Fitting a minibinder to a bacterial monooxygenase

The starting design is a 91-residue helical minibinder, set against an antibiotic biosynthesis monooxygenase from Myxococcota, possibly a single domain of it. All structures and binding changes here are computed, with no measurement to confirm them.

Target: MNEEIVWTLDGDIREGKQDELRALLSRASESVESEEAGTLGWEMFLSEDGTKLHALERYADSKAALAHLGGFAKIAKDFMAMVEVTGFAVYGAASEELRAAIADWQPRYHAPFGGFRR

Starting binder: MSDDEDSERDRRQAFKMLRMMIYAFLNRLAENSDDPEEVAELKAALREVKDSDDEEALRLFQDVFEHFGDDNAEFFRALKDFLEDFARRAR

The two are predicted to dock like this:
């Protein structure tokens, strides 16, 4: 059974912060890729009008997702200064521990139902 | 839009981020520990974070820092920077 966790994070980019956010996320992406073997994908997308962040993140399992959340402390101050989080959706069979960690954000959960991922 | 409303909204999101990072950290420590007494303490702390309000979560962080800070310096340095920003917003 696929243990991977995928989630999407949506946020409003605070006025004037797009370029600074891009630089932050570029540095963070390098750090995540080198340090977090369990983070299988960490992709940041910009809305067509440039005002919204759409993150797509893939983790090998709930433990890997939790490890990423702990590591996020390195950029959390700067990220929150640039982005207001407006949405959070989770795909996969998230563990009780992962659900507890992210509960304050009231994510919408989506269980596996079919399909495949290479 | 008032400065007070913006500050409260930012504080609420910062608290959500703080609780999430503390919970994830404590969970990782419990999963990786081979000391049953430490695991029991960490599981108790996890329950307290889950049920805590803002001030209780900050006190729990201080307790975790005192207990585990020496072995996890990079994480606590980063979280301390975040907490200093959170404390300014709480004033």
């Amino acid at each position: 059974m696929n243990e991977e966790i995928v989630w999407t994070l949506d946020g409003d980019i605070r006025e004037g912060k797009q370029d600074e956010l891009r630089a932050l996320l570029s540095r963070a992406s390098e750090s995540v890729e080198s340090e977090e073997a369990g983070t299988l994908g960490w992709e940041m997308f910009l809305s067509e009008d440039g005002t919204k962040l759409h993150a797509l993140e893939r983790y090998a399992d709930s433990k890997a997702a939790l490890a990423h959340l702990g590591g996020f402390a390195k950029i959390a101050k700067d990220f929150m200064a640039m982005v207001e989080v407006t949405g959070f959706a989770v795909y996969g069979a998230a563990s009780e521990e992962l659900r507890a960690a992210i509960a304050d954000w009231q994510p919408r959960y989506h269980a596996p139902f079919g399909g495949f991922r290479r | 839009m008032s400065d007070d409303e913006d500050s409260e909204r930012d504080r609420r999101q910062a608290f959500k981020m703080l609780r999430m990072m503390i919970y994830a950290f404590l969970n990782r420590l419990a999963e990786n520990s081979d000391d049953p007494e430490e695991v029991a303490e960490l599981k108790a702390a996890l329950r307290e974070v889950k049920d805590s309000d803002d001030e209780e979560a900050l006190r729990l962080f201080q307790d975790v820092f005192e207990h585990f800070g020496d072995d996890n310096a990079e994480f606590f340095r980063a979280l301390k920077d975040f907490l200093e920003d959170f404390a300014r917003r709480a004033r």

The binder's first helix lays Met17, Met20 and Met21 across a hydrophobic patch that includes target Leu69, Phe72, Met80 and Trp105. Salt bridges to target Arg14, Glu84 and Asp104 flank it, while the fourth helix rests along target Gly70 to Lys77. Each candidate makes substitutions in the incumbent, the best binder so far.

1. Does the candidate with p.Asp10Asn, p.Phe15His and p.Ala78Val outperform the incumbent at binding? Prediction: no, it underperforms. Asn10 trades a salt bridge with target Arg14 for a hydrogen bond, and Val78 shifts from target Ala73 to Lys74. Position 15 has no stable contact either way.

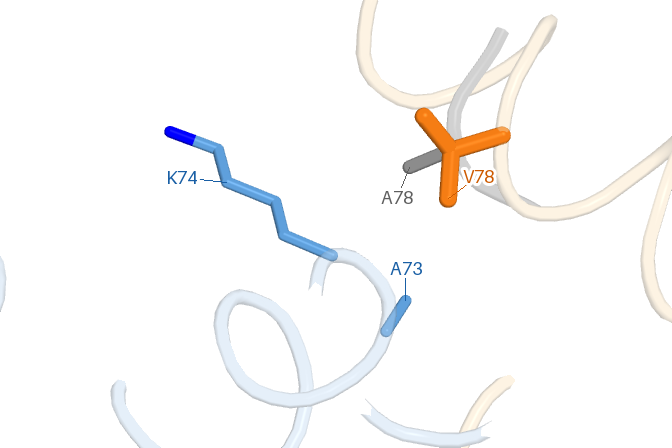
p.Ala78Val beside target Ala73 and Lys74, with the old side chain gray, the new orange and target residues blue. Here and below, any dashes link polar atoms that lie close in one sampled model; the discussion ignores those that don't recur across predictions.

2. Are p.Met17Val, p.Arg19Lys and p.Asn27Gly likely to hurt the interaction? Prediction: yes, badly. The shorter Val17 no longer reaches target Phe72, and Gly27 gives up target Glu97. Lys19 keeps the salt bridge to target Asp104 but loses the packing. Glycine may also loosen the first helix.

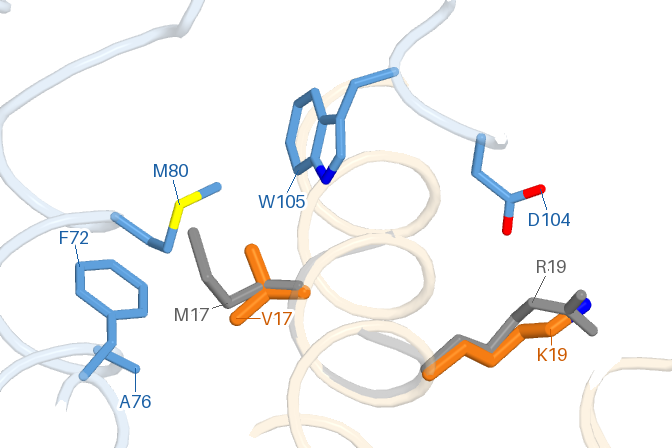
p.Met17Val and p.Arg19Lys near target Phe72, Met80 and Asp104.

3. Do p.Met17Phe and p.Phe82Met reduce affinity? Prediction: no, they raise it. Phe17 keeps methionine's contacts with target Phe72, Met80 and Trp105 and adds Phe79 and Val85, suggesting that the ring fills this hydrophobic pocket better. On the fourth helix, Met82 exchanges target Ala76 for Met80. The substitutions share the credit and enter the new incumbent together.

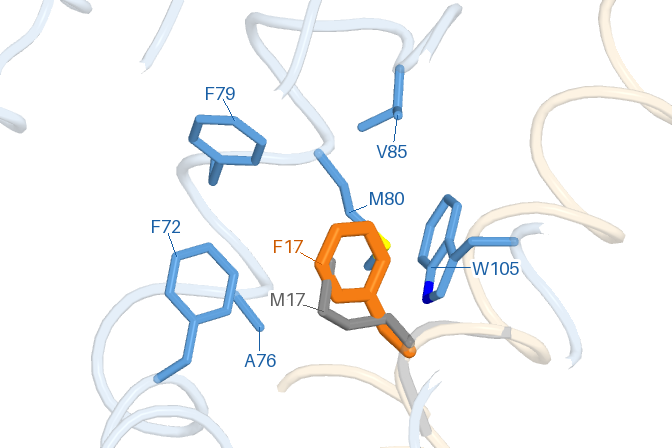
p.Met17Phe among target Phe72, Phe79, Met80, Val85 and Trp105.

4. True or false: p.Lys16Asp, p.Phe17Tyr and p.Arg19Lys change binding very little. Prediction: false; it deteriorates sharply. Asp16 puts negative charge beside target Asp104, although Lys19 preserves the salt bridge there. Tyr17 loses target Phe79 and Val85, perhaps because its hydroxyl suits the greasy pocket poorly.

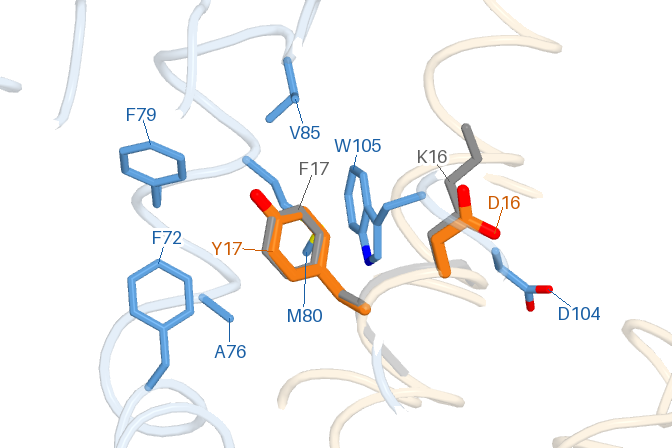
p.Phe17Tyr and p.Lys16Asp near target Phe79, Val85 and Asp104.

5. Does the candidate with p.Lys16Arg, p.Phe17Arg and p.Lys50Arg beat the incumbent? Prediction: no, it falls far short. No reliable bound arrangement emerges. Positions 16 and 50 stay positive, so the likeliest problem is Arg17, which replaces the pocket's ring with a charge.

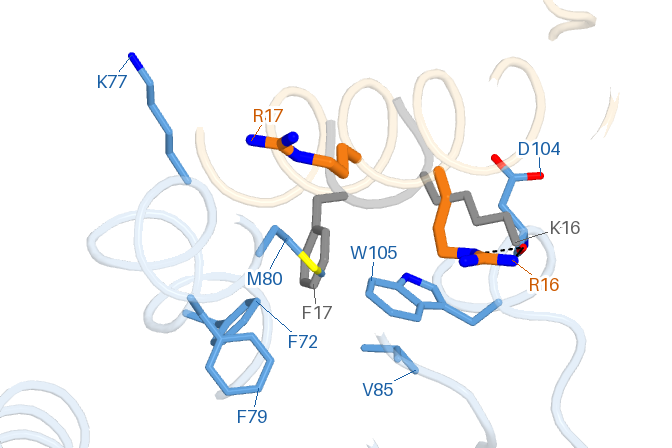
p.Phe17Arg and p.Lys16Arg near target Phe72, Asp104 and Trp105.

6. Should we expect p.Phe15Met and p.Ala24Met to hurt the interaction? Prediction: yes, they likely do. Position 15 only grazed the target. Met24 moves from target Leu69 to Leu66 and Gly70, while binder Phe17 loses target Phe79 and Val85. Extra bulk at 24 may nudge the helix out of its seat.

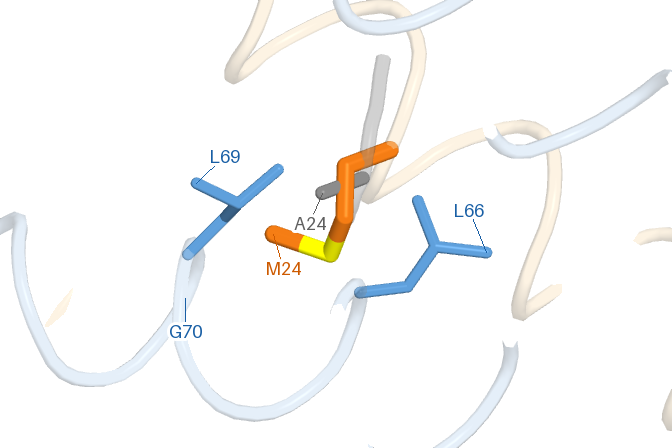
p.Ala24Met beside target Leu66, Leu69 and Gly70.

7. Do p.Ala78Gln, p.Leu79Arg and p.Asp81Asn lower affinity? Prediction: yes, they lower it. Arg79 gains a hydrogen bond to target Gly70's backbone, but Gln78 stops packing against target Ala73 and Asn81 loses a faint contact with target Lys77. The new bond apparently cannot offset a looser fourth helix.

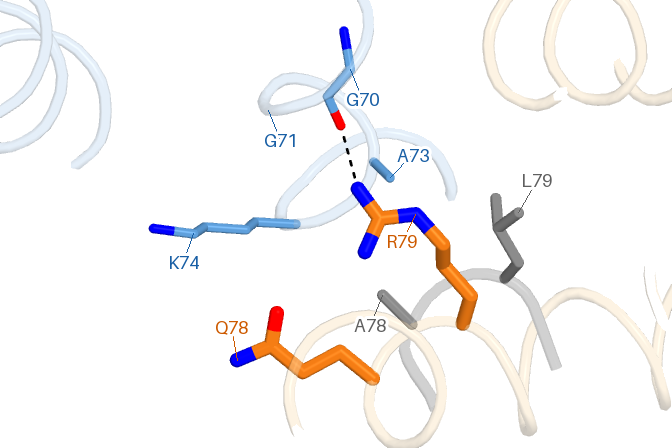
p.Leu79Arg and p.Ala78Gln near target Gly70, Ala73 and Lys74.

8. True or false: p.Gln13Asn, p.Met20Gln and p.Met21Val leave binding much as it is. Prediction: false; it is far weaker. The shorter Asn13 loses hydrogen bonds to the backbone of target Val83 and Val85, and Val21 loses target Phe72 and Ala76. Gln20 finds a hydrogen bond to target Trp105, but lost reach at 13 and 21 plausibly outweighs it.

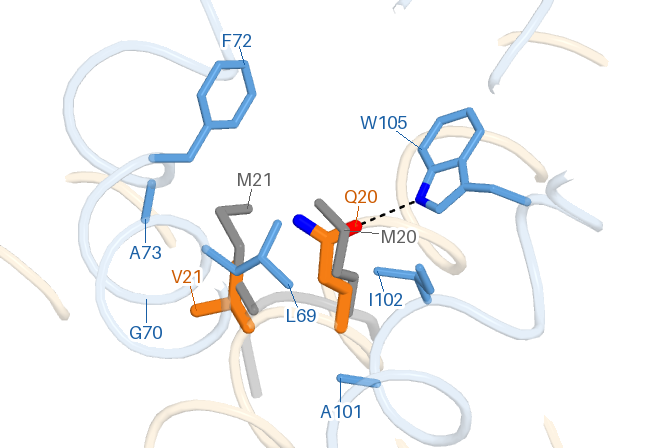
p.Met20Gln and p.Met21Val near target Leu69, Phe72 and Trp105.

9. Does the candidate with p.Gln13Phe, p.Ala14Leu and p.Met20Ile outperform the incumbent? Prediction: no, it does much worse. Its placement is too uncertain to read contacts from. Phenylalanine cannot make Gln13's hydrogen bonds, and Leu14 may crowd target Met80, where alanine fitted. Ile20's part is unclear.

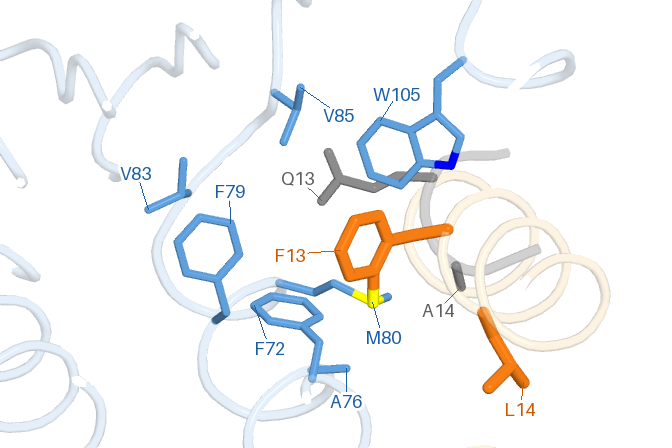
p.Gln13Phe and p.Ala14Leu near target Met80, Val83 and Val85.

10. Are p.Phe17His, p.Arg19Leu and p.Lys50Val likely to harm binding? Prediction: yes, severely. No dependable complex is found. Histidine offers the pocket a smaller, more polar ring, and leucine cannot form a salt bridge with target Asp104; either could matter. Lys50 had only brushed target Ala100.

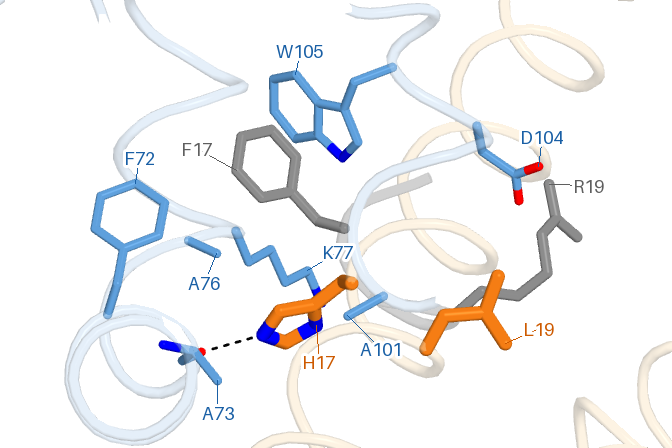
p.Phe17His and p.Arg19Leu near target Phe72, Asp104 and Trp105.

11. Do p.Glu31Ala, p.Phe65Arg and p.Leu79Met reduce affinity? Prediction: no, they leave it about the same. Met79 rests on target Ala73 as leucine did, Glu31 had only skimmed target Lys63, and position 65 lies off the interface. These sites seem forgiving, and the incumbent stays.

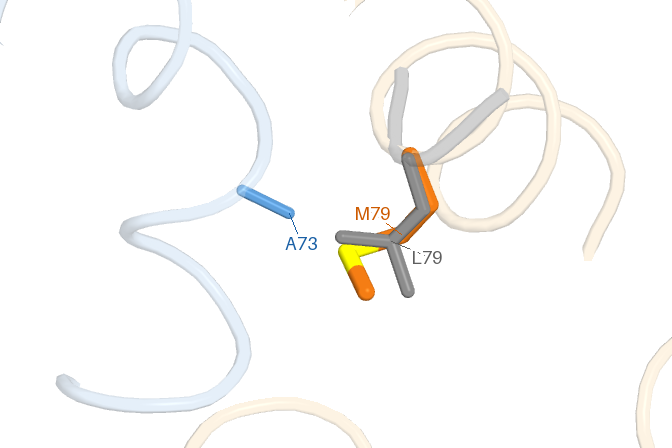
p.Leu79Met beside target Ala73.

12. True or false: p.Phe17Val, p.Arg19Gln and p.Leu79Phe barely alter binding. Prediction: false; it deteriorates greatly. The binder has no convincing position on the target. Valine probably underfills the pocket, and Gln19 lacks the charge that paired with target Asp104. The effect of binder Phe79 cannot be separated out.

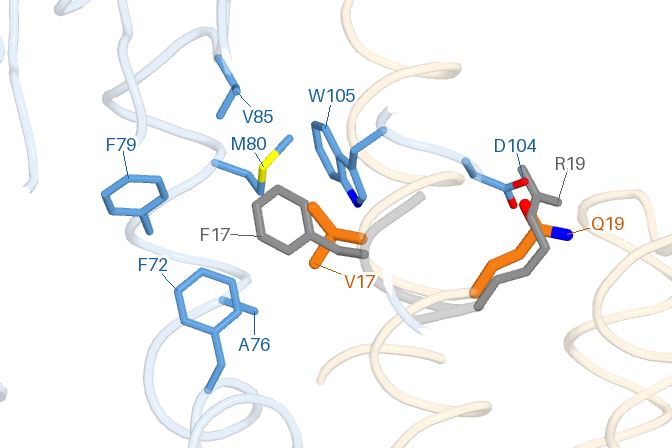
p.Phe17Val and p.Arg19Gln near target Phe72, Met80 and Asp104.

13. Does the candidate with p.Lys16Arg, p.Glu31Arg and p.Asp81Val bind better than the incumbent? Prediction: no, it underperforms. Arg16 keeps lysine's contacts with target Asp104 and Trp105. Arg31 lies against target Lys63, and Val81 removes an acid near target Lys77. Less favorable charge pairing is a possible cause, though the contacts change little.

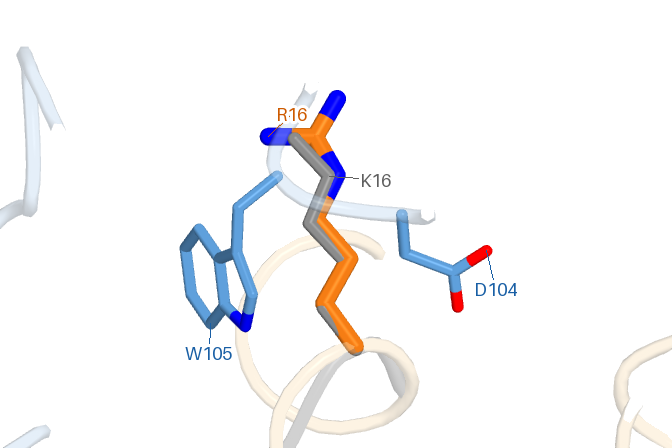
p.Lys16Arg beside target Asp104 and Trp105.

14. Would p.Met20Ser, p.His67Arg and p.Leu79Val hurt the interaction? Prediction: no, it probably stays about the same. Ser20 gives up packing against target Leu69 and Ile102 but hydrogen-bonds to Trp105 and the backbone of Ala101, which may compensate. Val79 only grazes target Ala73, and position 67 makes no lasting contact. The incumbent stands.

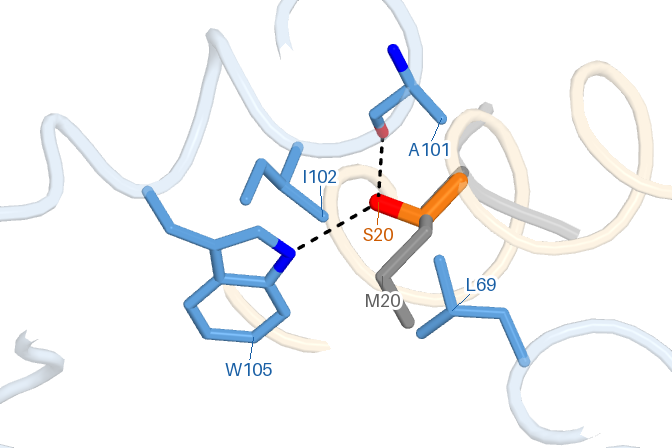
p.Met20Ser among target Leu69, Ala101, Ile102 and Trp105.

15. Do p.Lys16Glu, p.Asp81Gln and p.Met82Trp reduce affinity? Prediction: yes, steeply. Without a trustworthy complex, the reasons are guesses. Glu16 would again bring an acid near target Asp104, Gln81 removes one near target Lys77, and Trp82 may be too large for methionine's place against target Lys77 and Met80.

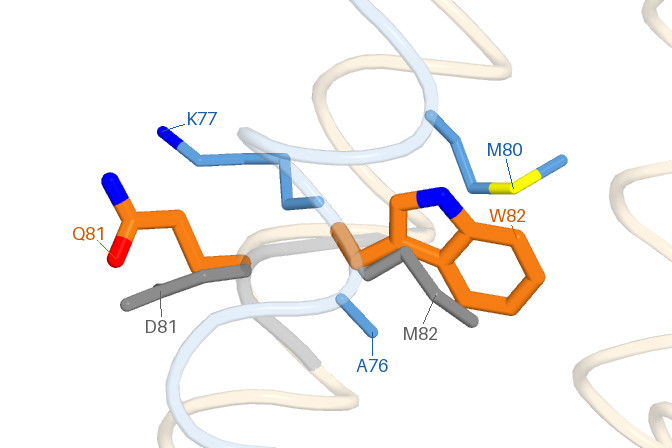
p.Met82Trp and p.Asp81Gln near target Ala76, Lys77 and Met80.

16. True or false: p.Met21Asn, p.Ala24Phe and p.Leu79Ile change binding very little. Prediction: false; it gets much worse. Polar Asn21 abandons methionine's packing against target Phe72, Ala73 and Ala76, and Ile79 hardly reaches Ala73. Phe24 meets target Leu66 and Gly70 while binder Phe17 loses target Phe79 and Val85. This echoes candidate 6, again suggesting crowding at 24.

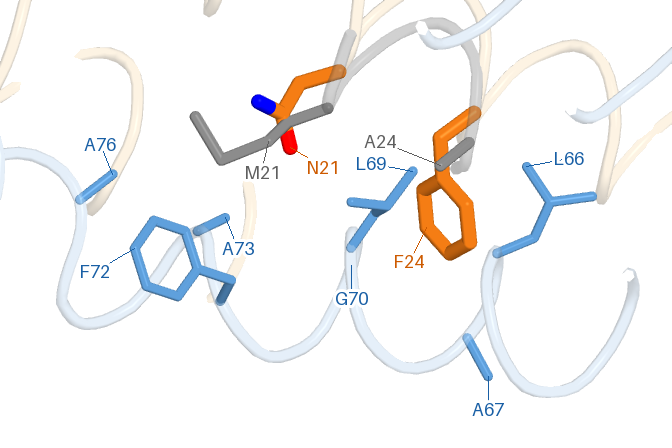
p.Ala24Phe and p.Met21Asn near target Leu66, Gly70 and Phe72.

17. Does the candidate with p.Asp10Asn and p.Ala78Leu outperform the incumbent? Prediction: no, they perform alike. Asn10 again swaps the salt bridge with target Arg14 for a hydrogen bond. Leu78 spans target Ala73 and Lys74, though binder Leu79 loses Ala73. Neither is kept, but the tie hints that Asn10 was not candidate 1's main problem.

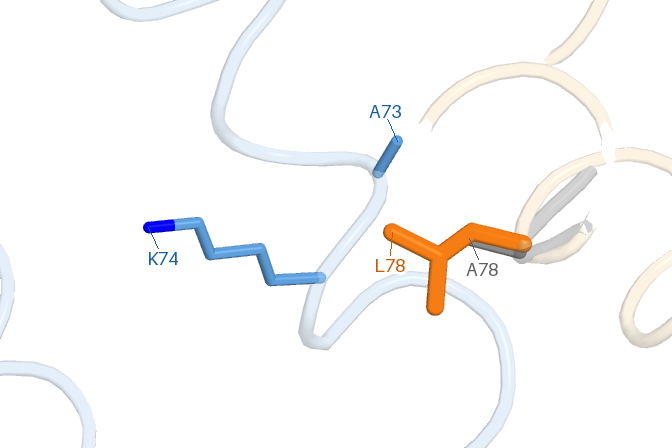
p.Ala78Leu beside target Ala73 and Lys74.

18. Are p.Phe15Leu, p.Met20Phe and p.Ala78Leu likely to hurt the interaction? Prediction: yes, a great deal. Phe20 loses target Ile102 but adds Phe72, Ala101 and Trp105, so the contacts do not explain the drop. With Leu78 just tolerated and Leu15 peripheral, strain from the ring at 20 is a reasonable suspicion.

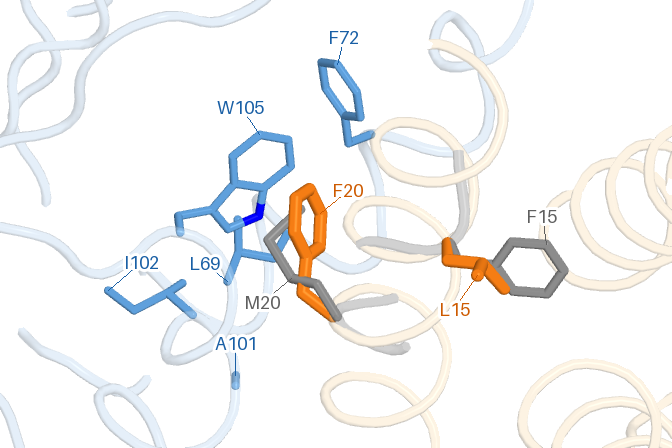
p.Met20Phe among target Leu69, Phe72, Ala101 and Trp105.

19. Do p.Asp6Gln, p.Gln62Lys and p.Phe75Gln reduce affinity? Prediction: no, they raise it. Gln75 moves from target Ala73 to Gly70 and Gly71, where exposed backbone may suit a polar side chain. Gln6 brushes target Arg14 and Glu84, and Lys62 makes no stable contact. None can be credited alone, and all are kept.

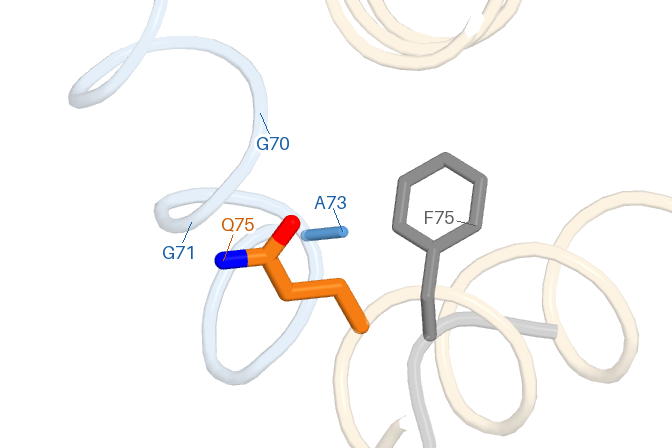
p.Phe75Gln beside target Gly70, Gly71 and Ala73.

This candidate is the best overall, predicted to bind better than the start in a confidently modelled complex. It carries p.Asp6Gln, p.Met17Phe, p.Gln62Lys, p.Phe75Gln and p.Phe82Met.

Final binder: MSDDEQSERDRRQAFKFLRMMIYAFLNRLAENSDDPEEVAELKAALREVKDSDDEEALRLFKDVFEHFGDDNAEQFRALKDMLEDFARRAR

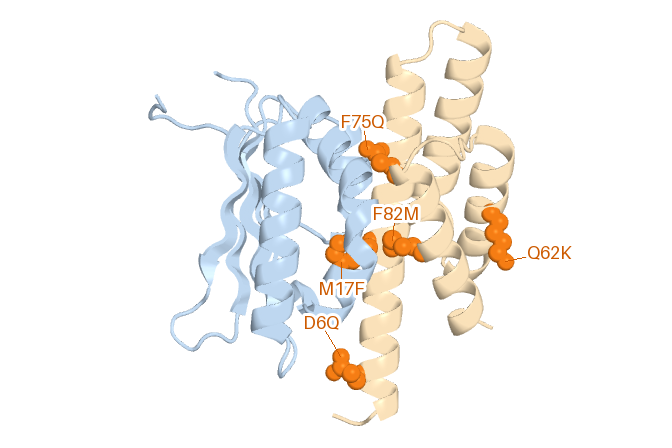
The final complex, with the target pale blue, the binder pale orange and side chains that differ from the start as orange spheres.

What does this target want? Substitutions came in groups, so each preference is an inference. The predictions favor phenylalanine at binder position 17, in the pocket of target Phe72, Phe79, Met80, Val85 and Trp105, supported by a long hydrophobic side chain at 21. They favor Gln13 for hydrogen bonds to the target's strand backbone, positive residues at 16 and 19 beside target Asp104, and alanine at 14 and 24. Position 20 accepts methionine or, apparently, serine. On the fourth helix, the best design uses Gln75 and Met82, with Asp81 and Asp85 pairing with target Lys77.

The predictions disfavor small, polar or charged replacements at 17, acids at 16, shortening 13 or 21, and bulk at 24 or a ring at 20, even when that bulk adds contacts.